# Designing a minibinder against a BolA family regulator

The target is a BolA family transcriptional regulator from Alphaproteobacteria.

Target sequence: MTRAERLHDILTGGFQPAFLEIIDESALHAGHAGAGSGGETHYRVTLVTPVFGGLSRVERHRRVNAALAGEFAQGLHALALSLKAPGE

Starting binder sequence: MRFRRLIEVKVTDNESVFAERDEDAGLIFIMHQTDEEMAVPGVAFASEIPKFKRLFREIARSYGVDGVEINV

Predicted starting complex, target first:
């Protein structure tokens, strides 16, 4: 499975999203030190889920970071995140 | 607690770069925060503190902050 597919499975299972979009942005960072390990290093994620209702932005990001810790340990270098509850 | 704040550096009044250690995963997440968004521009293993320090300084510099002193 690609990392994008693993991210999709993890975030779908953990957050039951109303909306989920995952964009591989690794090519935009070609030549960065991390790019030498191959692609699949940089992603932009938009996630809308009722799970985030009432949570601070830091807490939302902590939950996503916790869910994706295995991917970060295995070569995920960076995320750009838009994390919202429905209606935000 | 699972996440412990290690360092925070202000870029502007409403913009900062900070690092949090995930005590369960053995990772340090480097975060960039504004009023509008937050990102994870980098990550390091908690076992590799010199590498974390170099990466944090590099990321802080990319946002315009030099000379960061890191005491972790």

All structures and binding outcomes here come from computation, not from measurement.

## Binder loops and the patch around target Phe72

The first trial mutates binder glycine 42, which only grazes target His77, to tyrosine. Would this variant outcompete the starting design for the target?

No, it is predicted to lose by a wide margin. Tyr42 rests against His77, an added contact that does not explain the loss. The binder's fifth strand may need glycine's flexibility or small size here.

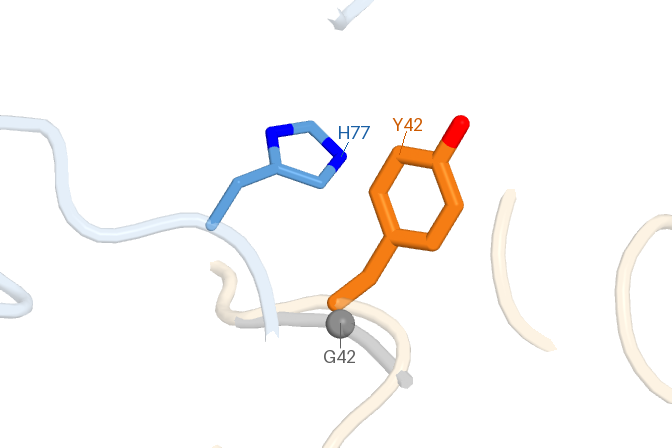
Glycine 42 to tyrosine beside target His77, with the old side chain in gray, the new one in orange and target residues in blue. These views use one predicted model apiece and draw its polar contacts as dashes; only those that persist from model to model count as bonds in the text.

Binder aspartate 35, in a loop, hydrogen bonds through its backbone to target Arg57. Does mutating it to glutamate improve binding?

No, predicted binding is about the same. Glu35 keeps the bond, probably because a backbone interaction depends little on side-chain length.

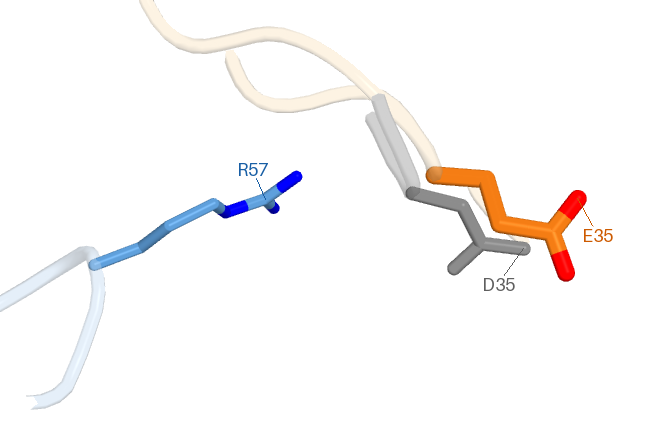
Aspartate 35 to glutamate, with target Arg57.

On the binder's fifth strand, phenylalanine 45 lies against target Ala73. What is the verdict on mutating it to isoleucine?

Detrimental, by prediction. Ile45 makes no lasting contact with the target, which suggests that the shorter, branched side chain cannot span the gap the ring bridges.

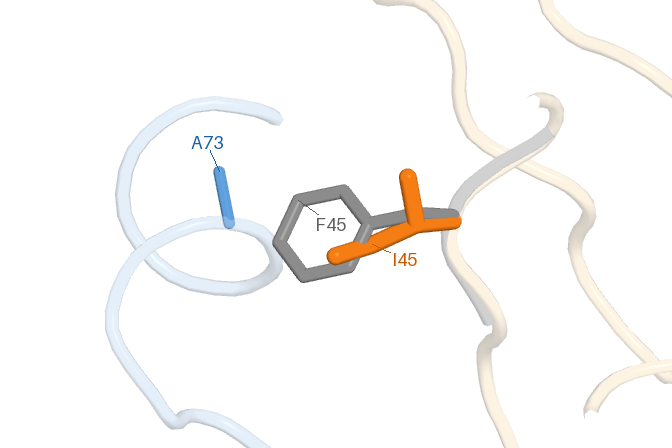
Phenylalanine 45 to isoleucine, with target Ala73.

Leucine 27, on the binder's third strand, sits against target Ala69. Does mutating it to phenylalanine cost affinity?

Yes, much predicted affinity is lost. The ring meets target Phe72 and Ala73 instead, while binder Phe3 leaves target Ala66 and binder Arg5 moves away from target Arg62. The extra bulk may shift the whole binder.

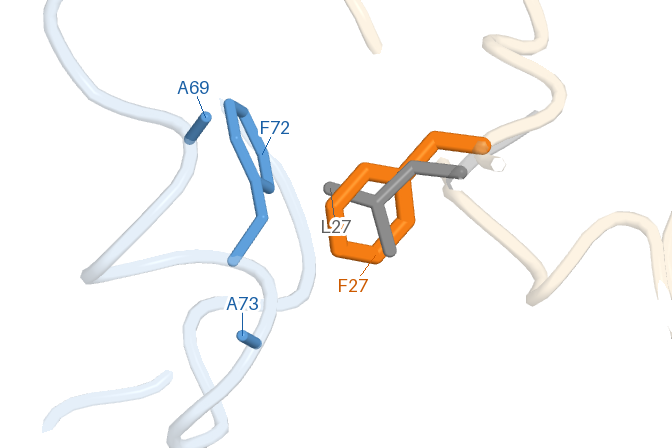
Leucine 27 to phenylalanine, with target Ala69, Phe72 and Ala73.

Valine 40, on the binder's fourth strand, touches target Phe72 and pairs backbone to backbone with target Leu79. Would valine 40 to arginine outcompete the starting design?

No, it is expected to lose heavily. No reliable bound arrangement emerges, so there are no contacts to read. A long, charged side chain probably fits poorly among these nonpolar neighbors.

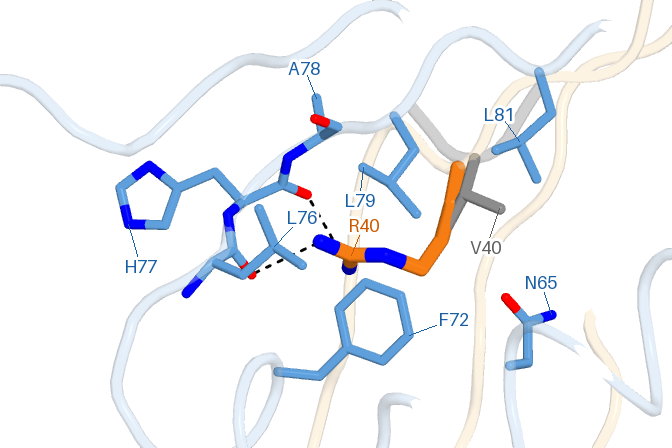
Valine 40 to arginine, with target residues including Asn65, Phe72 and Leu79.

The next trial combines leucine 27 to glutamate with alanine 39 to serine. The binder's leucine contacts target Ala69, while its alanine only brushes target His61, Leu79 and Ala80. Is this an improvement?

No, it is a large predicted regression. Both new residues keep the same neighbors, so contacts alone do not explain it. Partly burying glutamate's charge beside Ala69 is a plausible cost, though the serine may contribute.

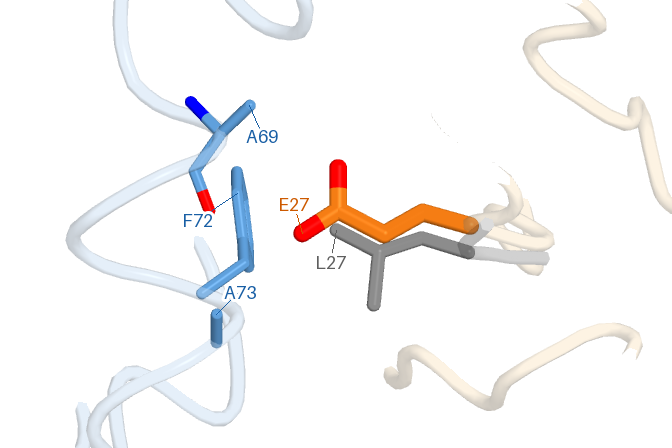
Leucine 27 to glutamate, with target Ala69, Phe72 and Ala73.

Binder Leu27 meets target Ala69, and binder Val40 meets target Phe72 and Leu79. What is the verdict on leucine 27 to phenylalanine together with valine 40 to asparagine?

Strongly detrimental in the model. Asn40 keeps the backbone pairing, leans on Leu79 and hydrogen bonds to target Asn65, and binder Val43 reaches target His77. However, Phe27 again moves to target Phe72 and Ala73, and binder Phe3 and Phe45 lose target Ala66 and Ala73, respectively. Since Phe27 is already costly alone, the asparagine's effect is unclear.

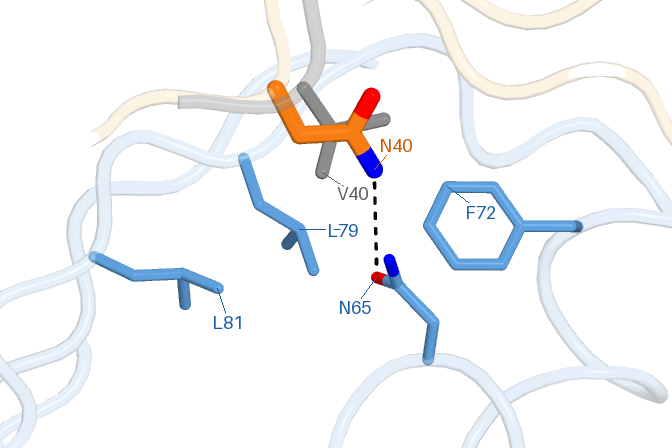
Valine 40 to asparagine, with target Asn65, Phe72, Leu79 and Leu81.

Binder Arg5 lies near the like charge of target Arg62, and binder Phe29 rests on target Asn65 and Phe72. Does arginine 5 to histidine, with phenylalanine 29 to glutamine, cost affinity?

Yes, computed affinity falls sharply, and the starting design remains the best design so far. His5 has no stable target contact, and Gln29 keeps Asn65 but loses Phe72. Lost aromatic packing may outweigh any relief of repulsion, although either mutation could be responsible.

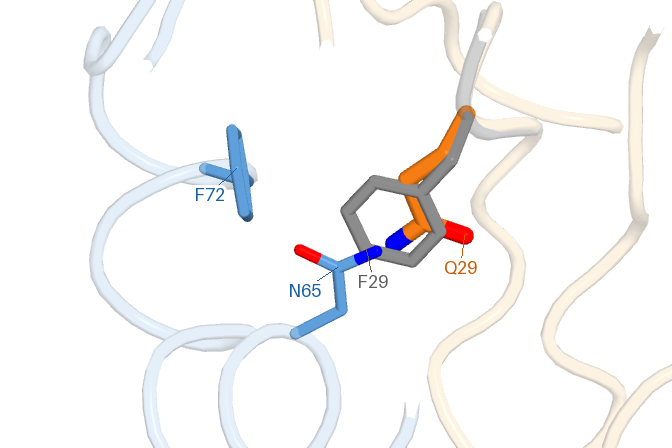
Phenylalanine 29 to glutamine, with target Asn65 and Phe72.

## Along the target strand at Leu79

Binder Met38 lies against target Val58 and His61, and binder Ala39 skims target His61, Leu79 and Ala80. Would methionine 38 to isoleucine, with alanine 39 to histidine, outcompete the best design so far?

Plausibly not; they are predicted to be evenly matched. Ile38 keeps both neighbors, adds target Arg57 and bonds through its backbone to His61. His39 touches Ala80 and hydrogen bonds to the backbone of target Leu81. The new bonds may only repay the cost of stripping water from polar groups.

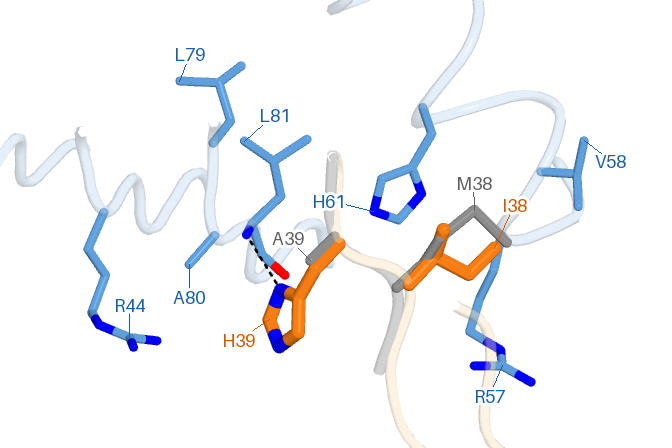
Methionine 38 to isoleucine and alanine 39 to histidine, with target residues including Arg57, His61, Ala80 and Leu81.

In the binder's loops, Asp35 bonds through its backbone to target Arg57, and Pro41 lightly touches target His77 and Ala78. Do aspartate 35 to tyrosine and proline 41 to tyrosine together improve binding?

No, modelled binding is neither better nor worse. Both tyrosines keep the old contacts, suggesting that their rings find little to grip. Binder Ala39 gains target Ala80, while binder Met31 loses target His61.

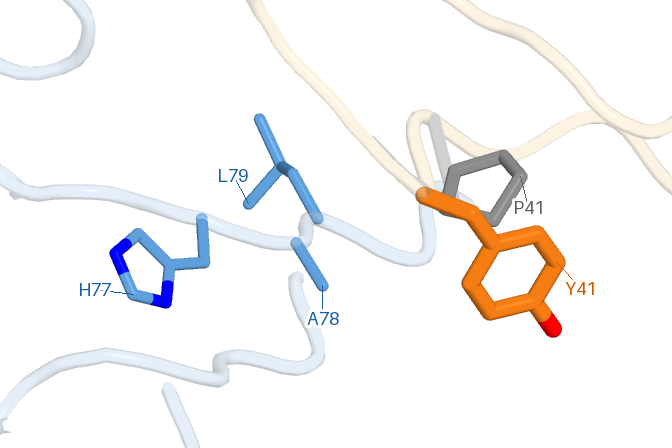
Proline 41 to tyrosine, with target His77, Ala78 and Leu79.

## Around target Asn65 and Phe72

Phenylalanine 29, on the binder's third strand, contacts target Asn65 and Phe72. What is the verdict on mutating it to tyrosine?

Beneficial, by prediction, and this variant becomes the best design so far. Tyr29 keeps both contacts and adds a hydrogen bond to the backbone of Asn65. The likely advantage is that its hydroxyl finds a partner while the ring, which glutamine lacks, stays in place.

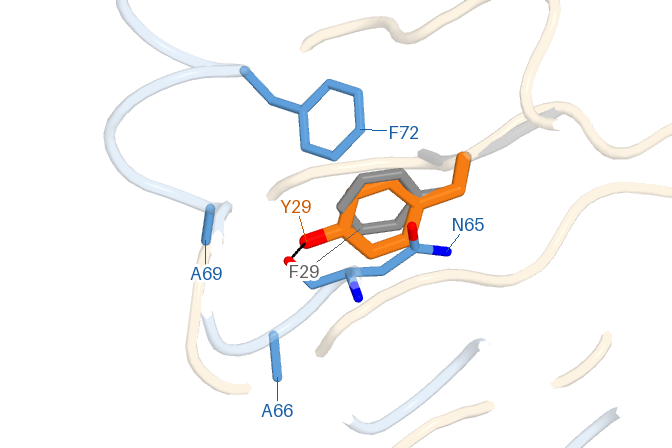
Phenylalanine 29 to tyrosine, with target Asn65, Ala66, Ala69 and Phe72.

With Tyr29 carried forward, binder Val40 nestles against target Phe72 and Leu79, and binder Phe45 against target Ala73. Does valine 40 to alanine, with phenylalanine 45 to tyrosine, cost affinity?

Yes, the predicted loss is large. Ala40 retains the backbone bond to Leu79 but neither packing contact, and Tyr45 trades packing for a hydrogen bond to Ala73's backbone. One polar bond probably cannot replace the nonpolar contact lost across the two sites.

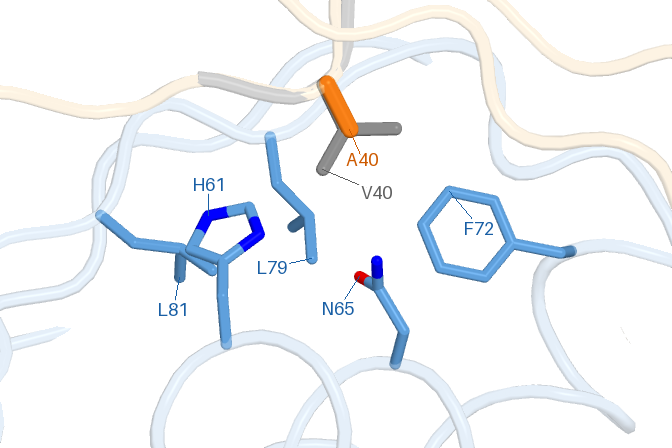
Valine 40 to alanine, with target residues including Phe72 and Leu79.

## The target's helical face from Arg57 to Ala69

Binder Ser16 has no regular target contact, and binder Thr34 bonds through its backbone to target Arg57. Would serine 16 to valine, with threonine 34 to aspartate, outcompete the best design so far?

Plausibly not; the prediction puts them level. Val16 still makes no lasting contact, Asp34 keeps the backbone bond, and binder Asp35 loses its own bond to Arg57. The added charge forms no salt bridge, which may be why nothing is gained.

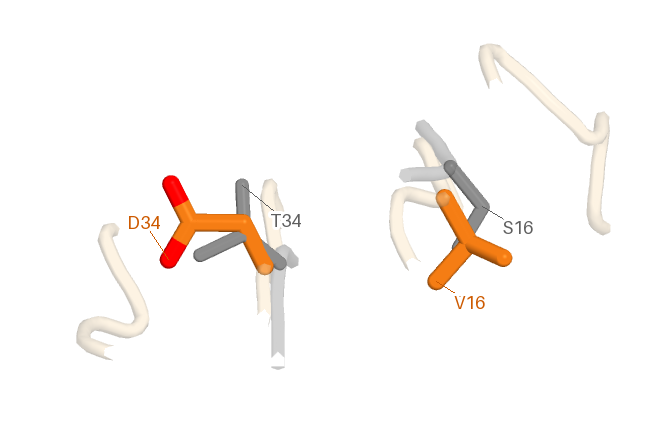
Threonine 34 to aspartate and serine 16 to valine, with no target residue near enough to be drawn.

Binder Glu20 forms a salt bridge with target Arg62, and binder Met38 touches target Val58 and His61. Do glutamate 20 to aspartate and methionine 38 to leucine together improve binding?

Yes, an improvement is predicted, and both are carried forward. Asp20 keeps the salt bridge. Leu38 contacts His61 and target Leu81, and pairs backbone to backbone with the latter. Binder Phe18 also reaches His61, and binder Gln33 reaches target Arg57. Longer strand pairing plausibly helps, but neither mutation can take the credit alone.

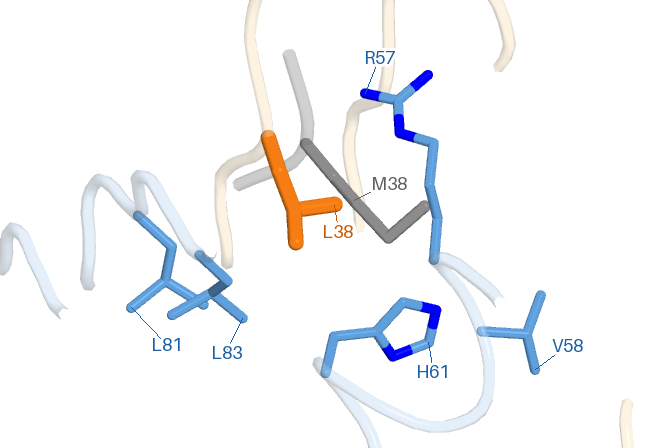
Methionine 38 to leucine, with target residues including Val58, His61 and Leu81.

Binder leucine 27 still rests on target Ala69. What is the verdict on mutating it to glutamine?

It is computed to be strongly detrimental. Gln27 hydrogen bonds to Ala69's backbone and touches target Phe72, but binder Leu38 swaps its backbone bond from target Leu81 to His61, and binder Phe18 and Gln33 lose their new contacts. Leucine's size and nonpolar surface seem to help seat the whole sheet.

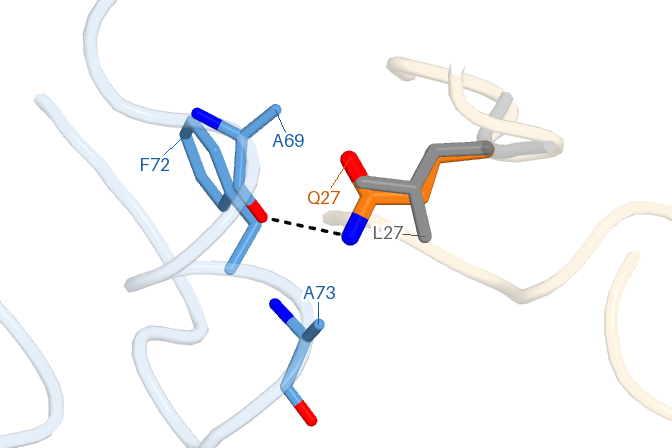
Leucine 27 to glutamine, with target Ala69, Phe72 and Ala73.

Binder Gln33 lies against target Arg57, which binder Asp35 now only grazes. Does glutamine 33 to glutamate, with aspartate 35 to glutamate, cost affinity?

No, predicted affinity rises, and both mutations join the best design so far. Glu33 keeps the contact and adds a salt bridge to Arg57, Glu35 stays peripheral, and binder Glu37 loses its backbone bond to that arginine. The salt bridge is the likelier cause, since Glu35 alone is neutral in the starting design.

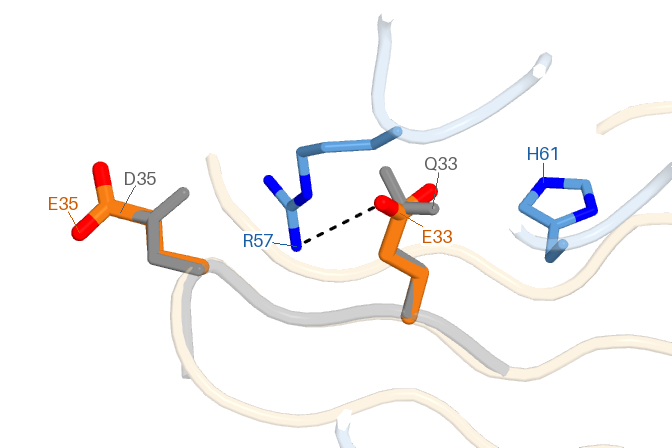
Glutamine 33 to glutamate and aspartate 35 to glutamate, with target Arg57 and His61.

Binder Phe3 covers target Arg62 and Ala66, while binder Leu38 contacts target His61 and pairs with target Leu81. Would phenylalanine 3 to tryptophan, with leucine 38 to isoleucine, outcompete the best design so far?

No, it is expected to fall far behind. Trp3 keeps only Arg62. Ile38 gives up Leu81 for target Arg57, Val58 and a backbone bond to His61, while binder Phe18 loses His61. Shorter strand pairing and an oversized ring could both contribute.

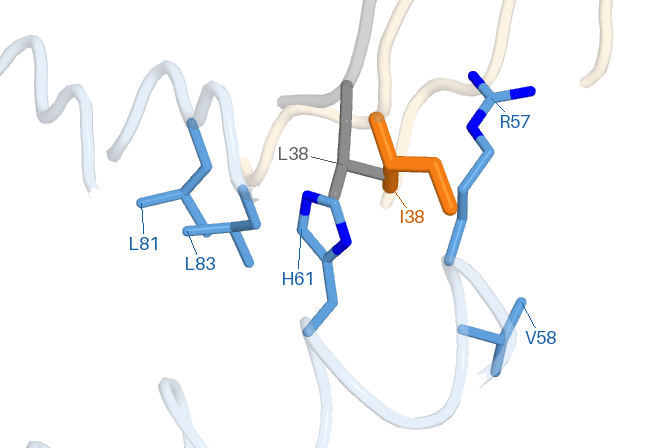
Leucine 38 to isoleucine, with target residues including Arg57, Val58, His61 and Leu81.

Binder glutamate 33 touches target Arg57 and forms a salt bridge with it. Does mutating it to tyrosine improve binding?

No, the prediction is a severe regression, with no dependable placement of the binder. Because uncharged glutamine is tolerated here, the ring's bulk probably matters as well as the lost charge.

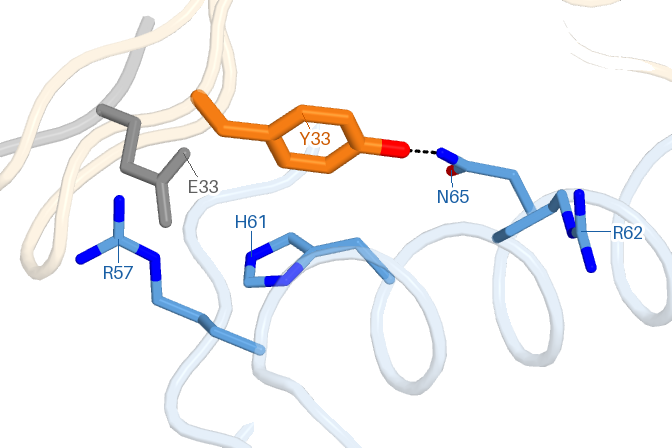
Glutamate 33 to tyrosine, with target Arg57, His61, Arg62 and Asn65.

Binder Arg5 remains near target Arg62, and binder Glu35 just brushes target Arg57. What is the verdict on arginine 5 to leucine with glutamate 35 to histidine?

Strongly detrimental in the model, which yields no trustworthy complex to explain why. Arg5 may support the binder's fold despite the apparent repulsion, or losing negative charge near Arg57 may matter, although uncharged Tyr35 is tolerated in an earlier trial.

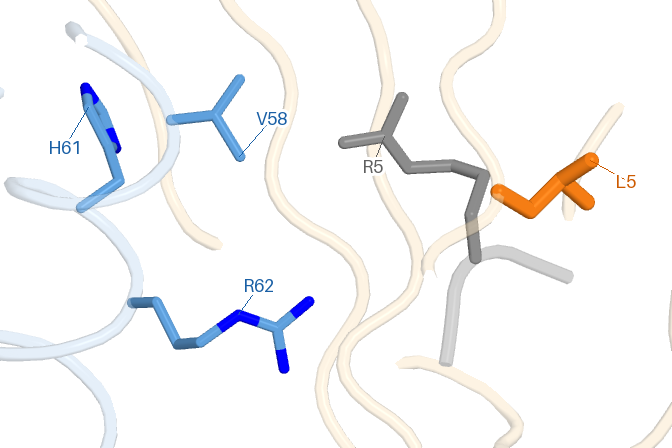
Arginine 5 to leucine, with target Val58, His61 and Arg62.

## The whole interface

The best design overall carries glutamate 20 to aspartate, phenylalanine 29 to tyrosine, glutamine 33 to glutamate, aspartate 35 to glutamate and methionine 38 to leucine. It is predicted to bind far better than the starting design, with a confidently modelled interface.

Final binder sequence: MRFRRLIEVKVTDNESVFADRDEDAGLIYIMHETEEELAVPGVAFASEIPKFKRLFREIARSYGVDGVEINV

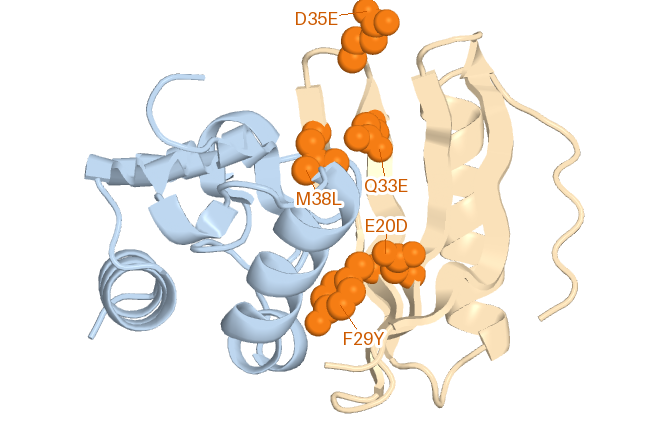
The final complex, with the target in pale blue, the binder in pale orange and side chains that differ from the start as orange spheres.

The predictions favor nonpolar side chains of matching size over target Ala69, Phe72, Ala73 and Leu79, supplied by binder Leu27, Val40 and Phe45. Beside them, binder Tyr29 combines aromatic packing with a hydrogen bond to target Asn65's backbone. They also favor strand pairing from binder Leu38 and Val40 to target Leu81 and Leu79, and acidic side chains at binder positions 20 and 33 facing target Arg62 and Arg57. Binder loop positions 35 and 41 appear more permissive.

The predictions argue against aromatic or polar replacements for binder Leu27, arginine at 40, isoleucine at 45, and tyrosine at 33 or 42. Keeping binder Phe3 and Arg5 looks prudent, though they change only in paired mutations. An extra hydrogen bond is not favored when existing packing or strand pairing is lost along with it.